# Recognition of Translation Initiation Factor 1 by a Nanobody

The target was InfA, translation initiation factor 1 (IF-1), from an uncultured Caudovirales phage.

Target sequence: MSKEDVMLLEGFVEELLPNAMFRVRVENMEKLVLGHLSGKMRKNNIKVLAGDEVDIEFSPYDLSRGRIVRRR

Starting nanobody, numbered sequentially along its chain: EVQLVESGGGLVRAGGSLRLSCAASLRPSPNEIITVGWFRQDPGKEREFVAAILWGGSSTSYPDSVKGRFTISKDNARNAVYLQMNNLKPEDTAVYYCAVARNIAVGAEHYQYWGQGTQVTVSS

All structures and binding outcomes here were computed predictions rather than experimental measurements.

## The nanobody's three CDR loops

The first candidate combined Ile33Leu in CDR1 with Gly56Gln in CDR2. The starting nanobody had no reliably modelled position on the target, so neither original residue had assignable contacts. The pair underperformed the start in silico. Its placement was also uncertain, leaving no structural explanation, and the start remained the working design.

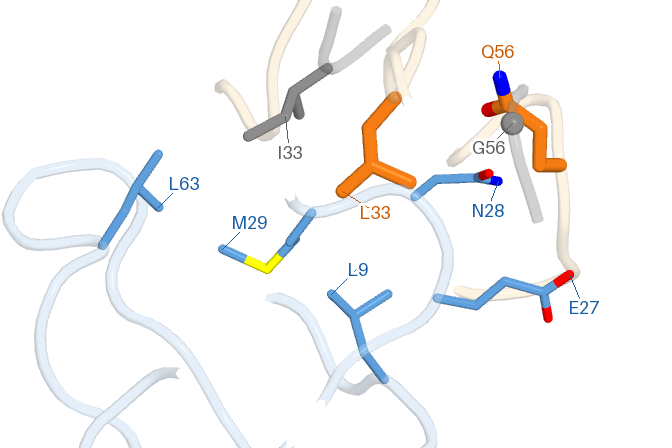
Ile33Leu/Gly56Gln with target Leu9, Glu27, Asn28, Met29 and Leu63; in the close-ups, old side chains are gray, new ones orange and target residues blue. Only one of the repeated predictions is pictured each time, with dashes for its possible hydrogen bonds; only those that persist from model to model count as bonds in the text.

Asn103Thr changed a CDR3 residue whose contacts were likewise undefined. This substitution was predicted to boost binding greatly and gave the new working design. The complex now had a credible arrangement, with Thr103 resting against target Pro60 and hydrogen-bonding to its backbone. Threonine probably suited this spot because it offers a hydroxyl for the backbone and a methyl group for the nonpolar ring.

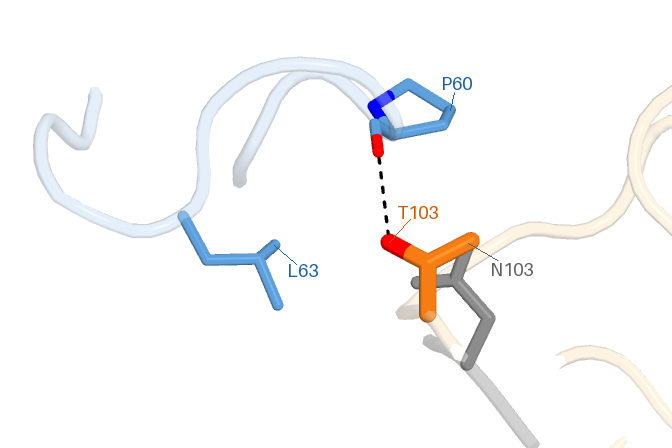
Asn103Thr beside target Pro60 and Leu63.

## The nonpolar surface around target Met7 and Leu9

In CDR2, Leu54Asn replaced a side chain that lay against target Leu9. The candidate scored far below the working design, and the model could no longer place it with confidence. Asparagine is similar in size to leucine but polar, so the hydrophobic contact was probably important in holding the loop on the target.

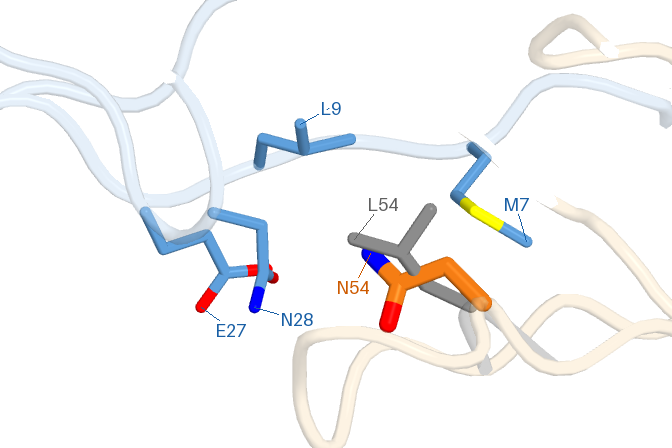
Leu54Asn, superimposed on the earlier design's pose, with target Met7, Leu9, Glu27 and Asn28.

Ile104Val/Ala105Val altered adjacent CDR3 residues. Ile104 had reached target Met7, Leu9, Phe58 and Leu63, while Ala105 touched target Pro60. The pair underperformed in silico. Val105 still met Pro60, but Val104 retained only Met7 and Leu9, and nanobody Ser61 lost its hydrogen bond to the backbone of target Val6. The shorter residue at 104 may have underfilled the hydrophobic patch, although added bulk at 105 could also have contributed.

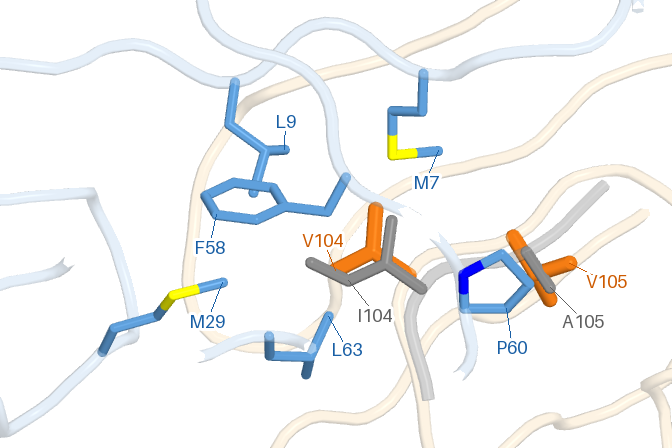
Ile104Val/Ala105Val with target Met7, Leu9, Phe58, Pro60 and Leu63.

The next candidate carried Ile33Leu/Thr60Met. Ile33 had sat against target Asn28 and Leu63, whereas Thr60 in CDR2 only grazed target Met7. Together the substitutions were predicted to diminish binding. Leu33 kept Asn28 but exchanged Leu63 for Met29, Met60 gained no firmer contact, and nanobody Thr103 stopped resting on target Pro60. Leucine's different branching may have shifted the fit, but neither substitution was tested alone.

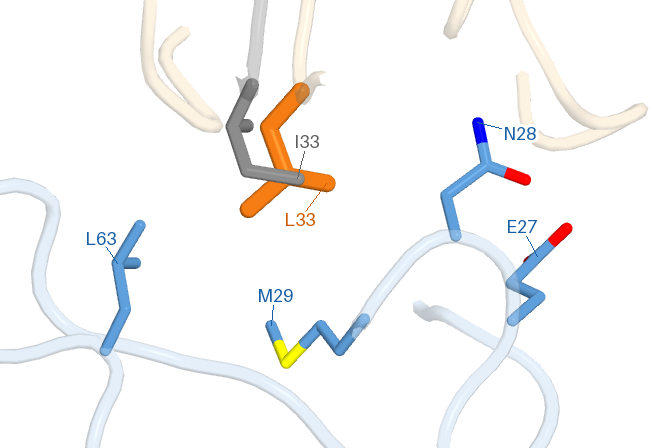
Ile33Leu with target Glu27, Asn28, Met29 and Leu63.

Thr60Pro/Ile104Phe changed both the residue grazing target Met7 and the isoleucine spanning the hydrophobic patch. This candidate fell far below the working design in score and had no dependable docked arrangement. Proline could have distorted the CDR2 backbone, or the rigid phenyl ring could have been too large for the patch; the pairing left the cause open.

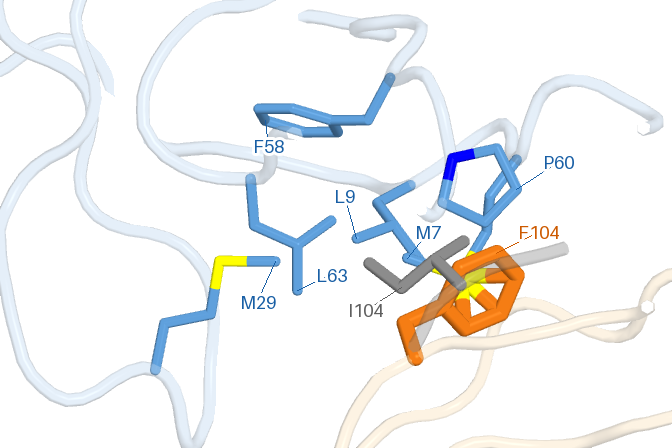
Ile104Phe with target Met7, Leu9, Met29, Phe58, Pro60 and Leu63.

## CDR2 and the target's acidic flanks

Ser61Glu replaced a CDR2 serine that hydrogen-bonded to the backbone of target Val6 and touched target Met7. The candidate scored about level with the working design and was not adopted. Glu61 lay along Val6 and Met7 without the hydrogen bond, and nanobody framework residue Asp64 lost contact with target Glu4. The serine's bond seemed dispensable, or perhaps the new packing compensated for it.

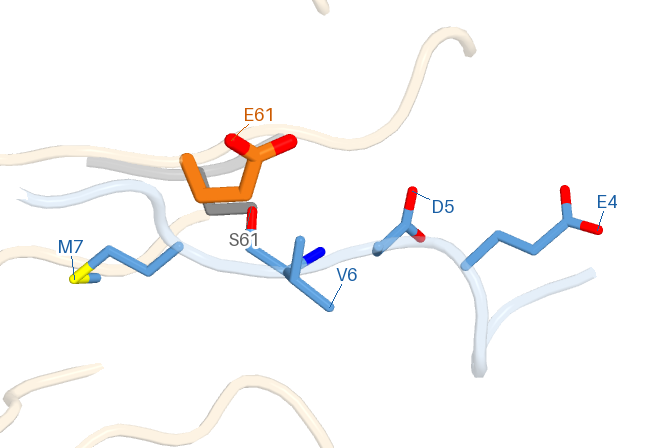
Ser61Glu with target Glu4, Asp5, Val6 and Met7.

Ser59Glu concerned a more extensively connected serine, which hydrogen-bonded to target Glu27 and the backbone of Leu8 while nestling against Met7 and Leu9. The substitution was predicted to diminish binding. Glu59 preserved the nonpolar contacts but neither hydrogen bond. A carboxylate cannot donate hydrogen bonds as a hydroxyl does, and its charge was probably unwelcome near Glu27.

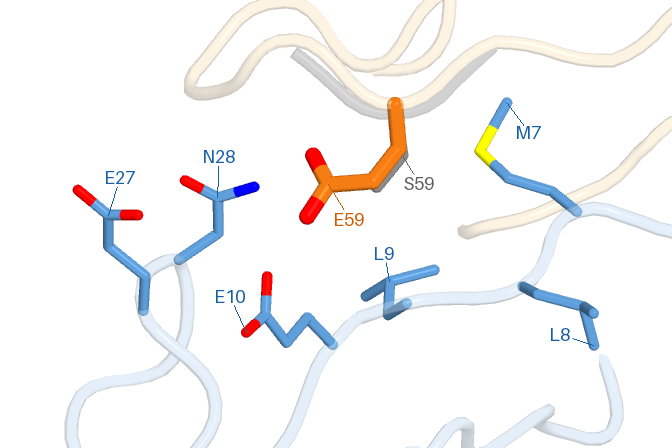
Ser59Glu with target Met7, Leu8, Leu9, Glu10 and Glu27.

Ser58Arg/Val106Thr joined changes in CDR2 and CDR3. Ser58 had only brushed target Glu27, and Val106 had lain against target Asp5 and Val6. The pair outperformed the working design in silico and replaced it. Arg58 formed a salt bridge with target Glu10 and a backbone hydrogen bond to Glu27. Thr106 stayed against Asp5 and hydrogen-bonded to its backbone, while nanobody Asp64 left target Glu4. Either change could have helped, since arginine complemented an acidic surface and threonine added a hydroxyl within a valine-like shape.

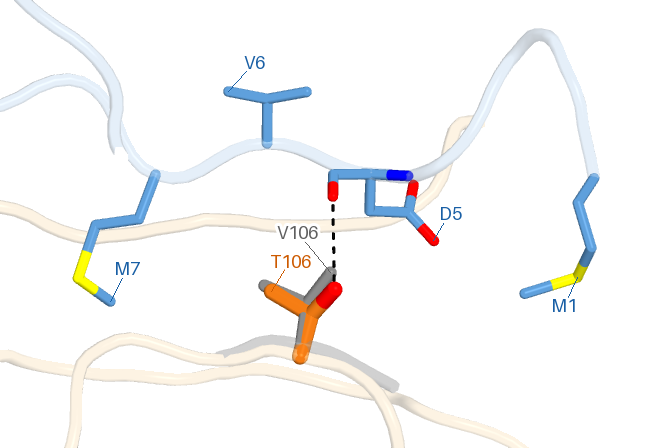
Val106Thr with target Met1, Asp5, Val6 and Met7.

## The rim and the neighbourhood of target Glu27

Asn31Gly/Glu109Lys removed a CDR1 side chain that touched and hydrogen-bonded to target Glu30, and reversed the charge of a CDR3 residue with no persistent target contact. The candidate scored below the working design. Gly31 bonded to Glu30 through the backbone, Lys109 skimmed target Tyr61, and nanobody Ser59 lost contact with target Met7. This candidate alone could not show which substitution was responsible.

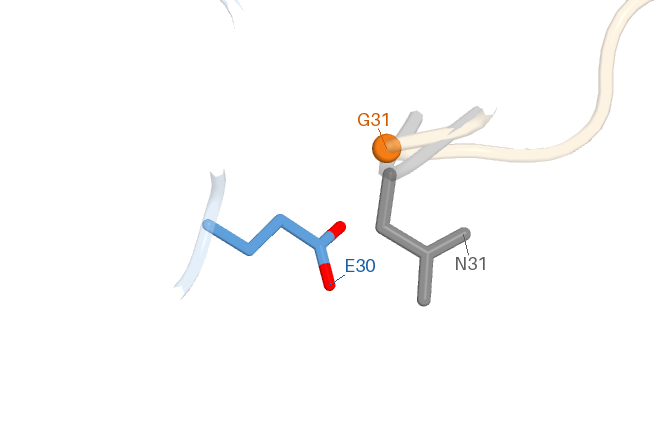
Asn31Gly beside target Glu30.

Both substitutions in Gly57Lys/Thr60Val fell in CDR2, where Gly57 lightly touched target Glu27 and Asn28, and Thr60 lightly touched target Met7. The prediction was for greatly diminished binding. Lys57 pressed against target Leu9, Glu27 and Asn28 and hydrogen-bonded to the Glu27 backbone, while Val60 remained peripheral. However, nanobody Leu54 lost Glu27 and Asn28, and nanobody Asn31 lost its bond to target Glu30. The lysine may have gained its contacts by displacing its neighbours.

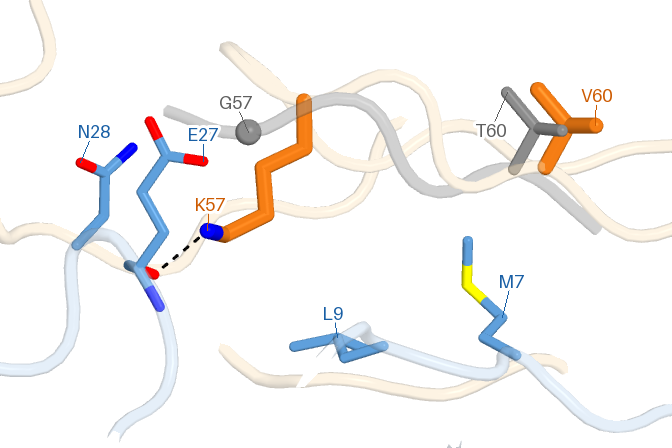
Gly57Lys/Thr60Val with target Met7, Leu9, Glu27 and Asn28.

Arg58Ala/Ser61Ala trimmed the arginine that engaged target Glu10 and Glu27, along with the serine that met target Val6 and Met7. Predicted binding was essentially unchanged, and the working design was kept. Ala58 only brushed Glu27, and Ala61 touched Met7 without bonding to Val6. Neither the salt bridge nor the hydrogen bonds appeared essential. This hinted that Thr106 mattered more than Arg58 in the earlier gain, without establishing it.

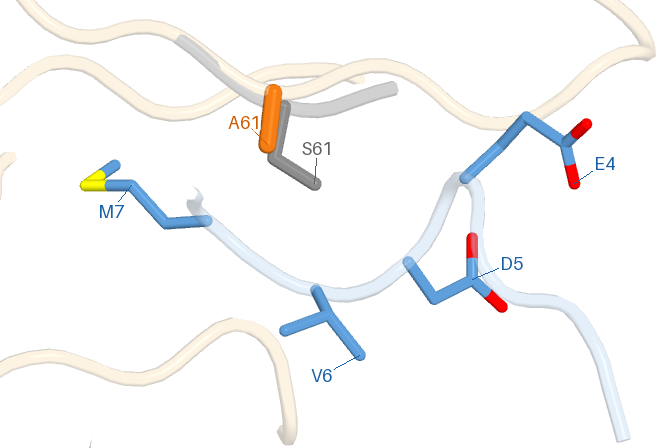
Ser61Ala with target Glu4, Asp5, Val6 and Met7.

Glu109Lys was then tested by itself, again replacing a glutamate without a lasting target partner. It underperformed in silico. Lys109 formed a salt bridge with target Asp5, and nanobody Ser59 gained a backbone hydrogen bond to target Glu27. Yet Ser59 lost target Met7, nanobody Ser61 lost its bond to target Val6, and nanobody Ile104 lost target Phe58. The charge reversal seemed to disturb the wider fit, which might also explain the result for Asn31Gly/Glu109Lys.

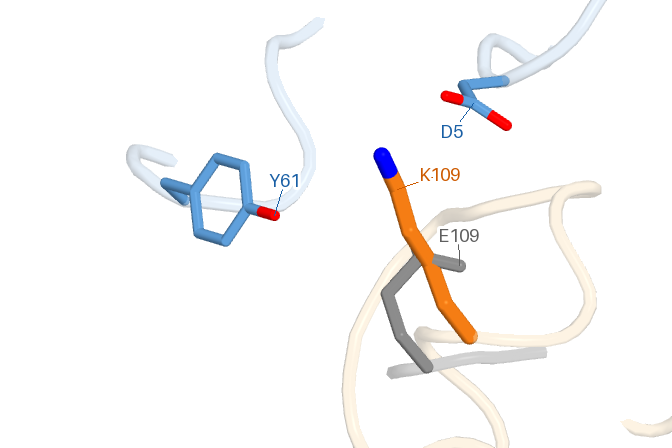
Glu109Lys with target Asp5 and Tyr61.

## CDR1 and its adjoining loops

Asn31Gly/Thr35Val paired removal of the asparagine bonded to target Glu30 with a change to a CDR1 threonine that just reached target Met7. The candidate scored above the working design and was carried forward. Gly31 only skimmed target Asn28 and Glu30, while Val35 settled against Met7. Nanobody Ser59 lost Met7 and nanobody Ile104 lost target Phe58, so those losses were not harmful in every setting. A methyl in place of a hydroxyl plausibly suited the nonpolar methionine, although glycine's flexibility could also have helped.

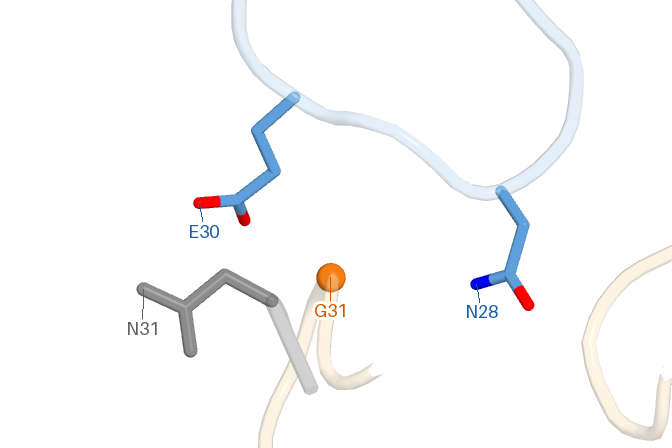
Asn31Gly with target Asn28 and Glu30.

Pro30Ile/Ser61Tyr changed a CDR1 proline in faint contact with target Glu30 and the serine beside target Val6 and Met7. It underperformed by a wide margin in silico. Ile30 remained marginal, and Tyr61 lay against target Asp5 and Met7 without the Val6 hydrogen bond. Nanobody Ile33 and Gly56 both lost their hold on target Asn28. Because glutamate and alanine had been tolerated at 61, aromatic bulk or the loss of proline's rigidity was a likelier cause than the missing Val6 bond.

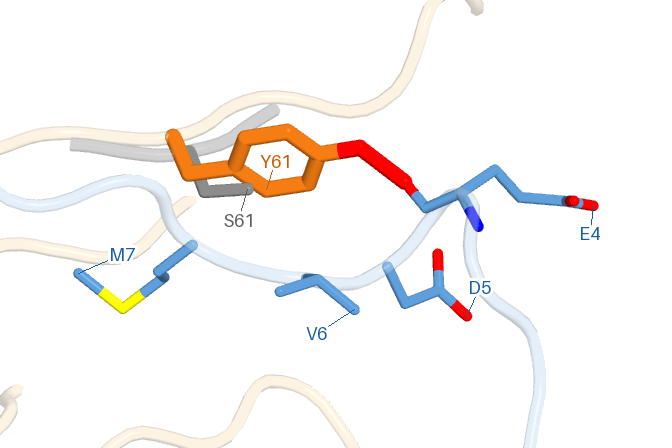
Ser61Tyr with target Glu4, Asp5, Val6 and Met7.

Gly57Ala added just a methyl group to the glycine bordering target Glu27 and Asn28. It was predicted to diminish binding sharply. Ala57 met Glu27 and nanobody Trp55 gained a backbone hydrogen bond to Asn28, but nanobody Ile33 lost Asn28 and Arg58 lost its backbone bond to Glu27. Taken with the lysine candidate, this suggested that the turn needed glycine's backbone freedom or had little room for any side chain.

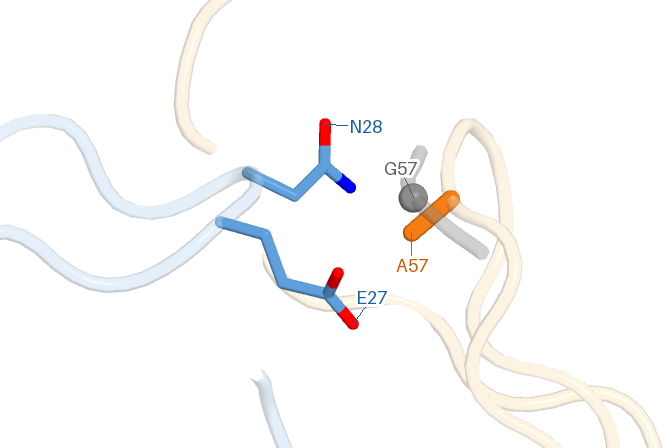
Gly57Ala with target Glu27 and Asn28.

## The ends of CDR3

Gln112Leu replaced a residue that made no sustained contact with the target. The candidate scored about the same as the working design and was set aside. Leu112 also stayed clear of the target, so its hydrophobicity presumably had nothing to engage.

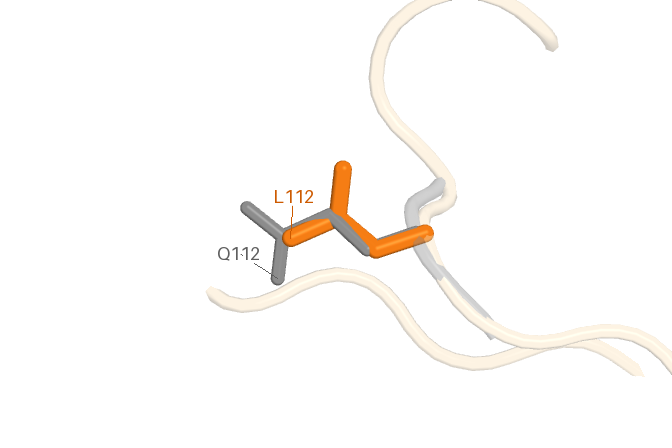
Gln112Leu, with no target residue near enough to be drawn.

Arg102Lys exchanged basic residues at another position lacking a stable target partner. Predicted binding hardly moved, and arginine was retained. Lys102 found no partner either, consistent with a conservative change outside the interface.

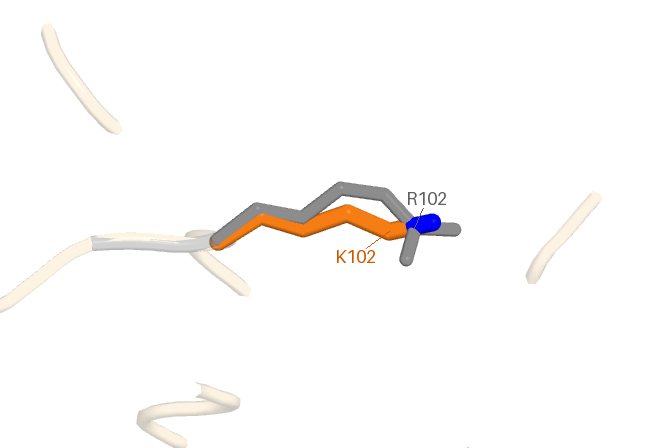
Arg102Lys, with no target residue within drawing range.

## What the target wanted from a binder

The best design overall carried Asn31Gly/Thr35Val/Ser58Arg/Asn103Thr/Val106Thr. It scored far above the start and had a confidently predicted interface.

Final sequence: EVQLVESGGGLVRAGGSLRLSCAASLRPSPGEIIVVGWFRQDPGKEREFVAAILWGGRSTSYPDSVKGRFTISKDNARNAVYLQMNNLKPEDTAVYYCAVARTIATGAEHYQYWGQGTQVTVSS

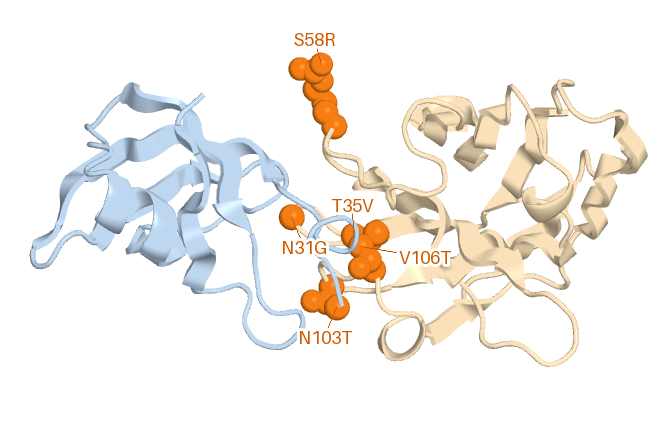
The whole final complex, with the target pale blue, the nanobody pale orange and side chains that differ from the start as orange spheres.

The predictions favored aliphatic side chains over the target's nonpolar surface. Nanobody Ile104 covered target Met7, Leu9 and Leu63, supported by Leu54 on Leu9, Val35 on Met7, and Ile33 on Asn28, Met29 and Leu63. Nanobody Ala105 and His110 lay against target Pro60, with His110 also reaching Tyr61.

Around that core, the predictions favored small hydroxyl-bearing residues that could bond to the target's backbone: Thr103 at target Pro60, Thr106 at Asp5, and Ser59 at Leu8, with a further bond to Glu27. The CDR2 turn met target Asn28 and Glu27 through backbone bonds from Gly56 and Arg58, and was best served by glycine at 57. Nanobody positions 58, 61, 102 and 112 tolerated some variation.

The changes to avoid in the nanobody were asparagine at 54, glutamate at 59, a side chain at 57 and lysine at 109. Resizing Ile104, placing leucine at 33, replacing Thr60 or Pro30, and placing tyrosine at 61 were also suspect, though tested only in pairs. Although the target was acidic, new salt bridges did not reliably boost predicted binding, and the one from Arg58 was absent from the final model. The predictions instead favored a close nonpolar fit edged by backbone hydrogen bonds.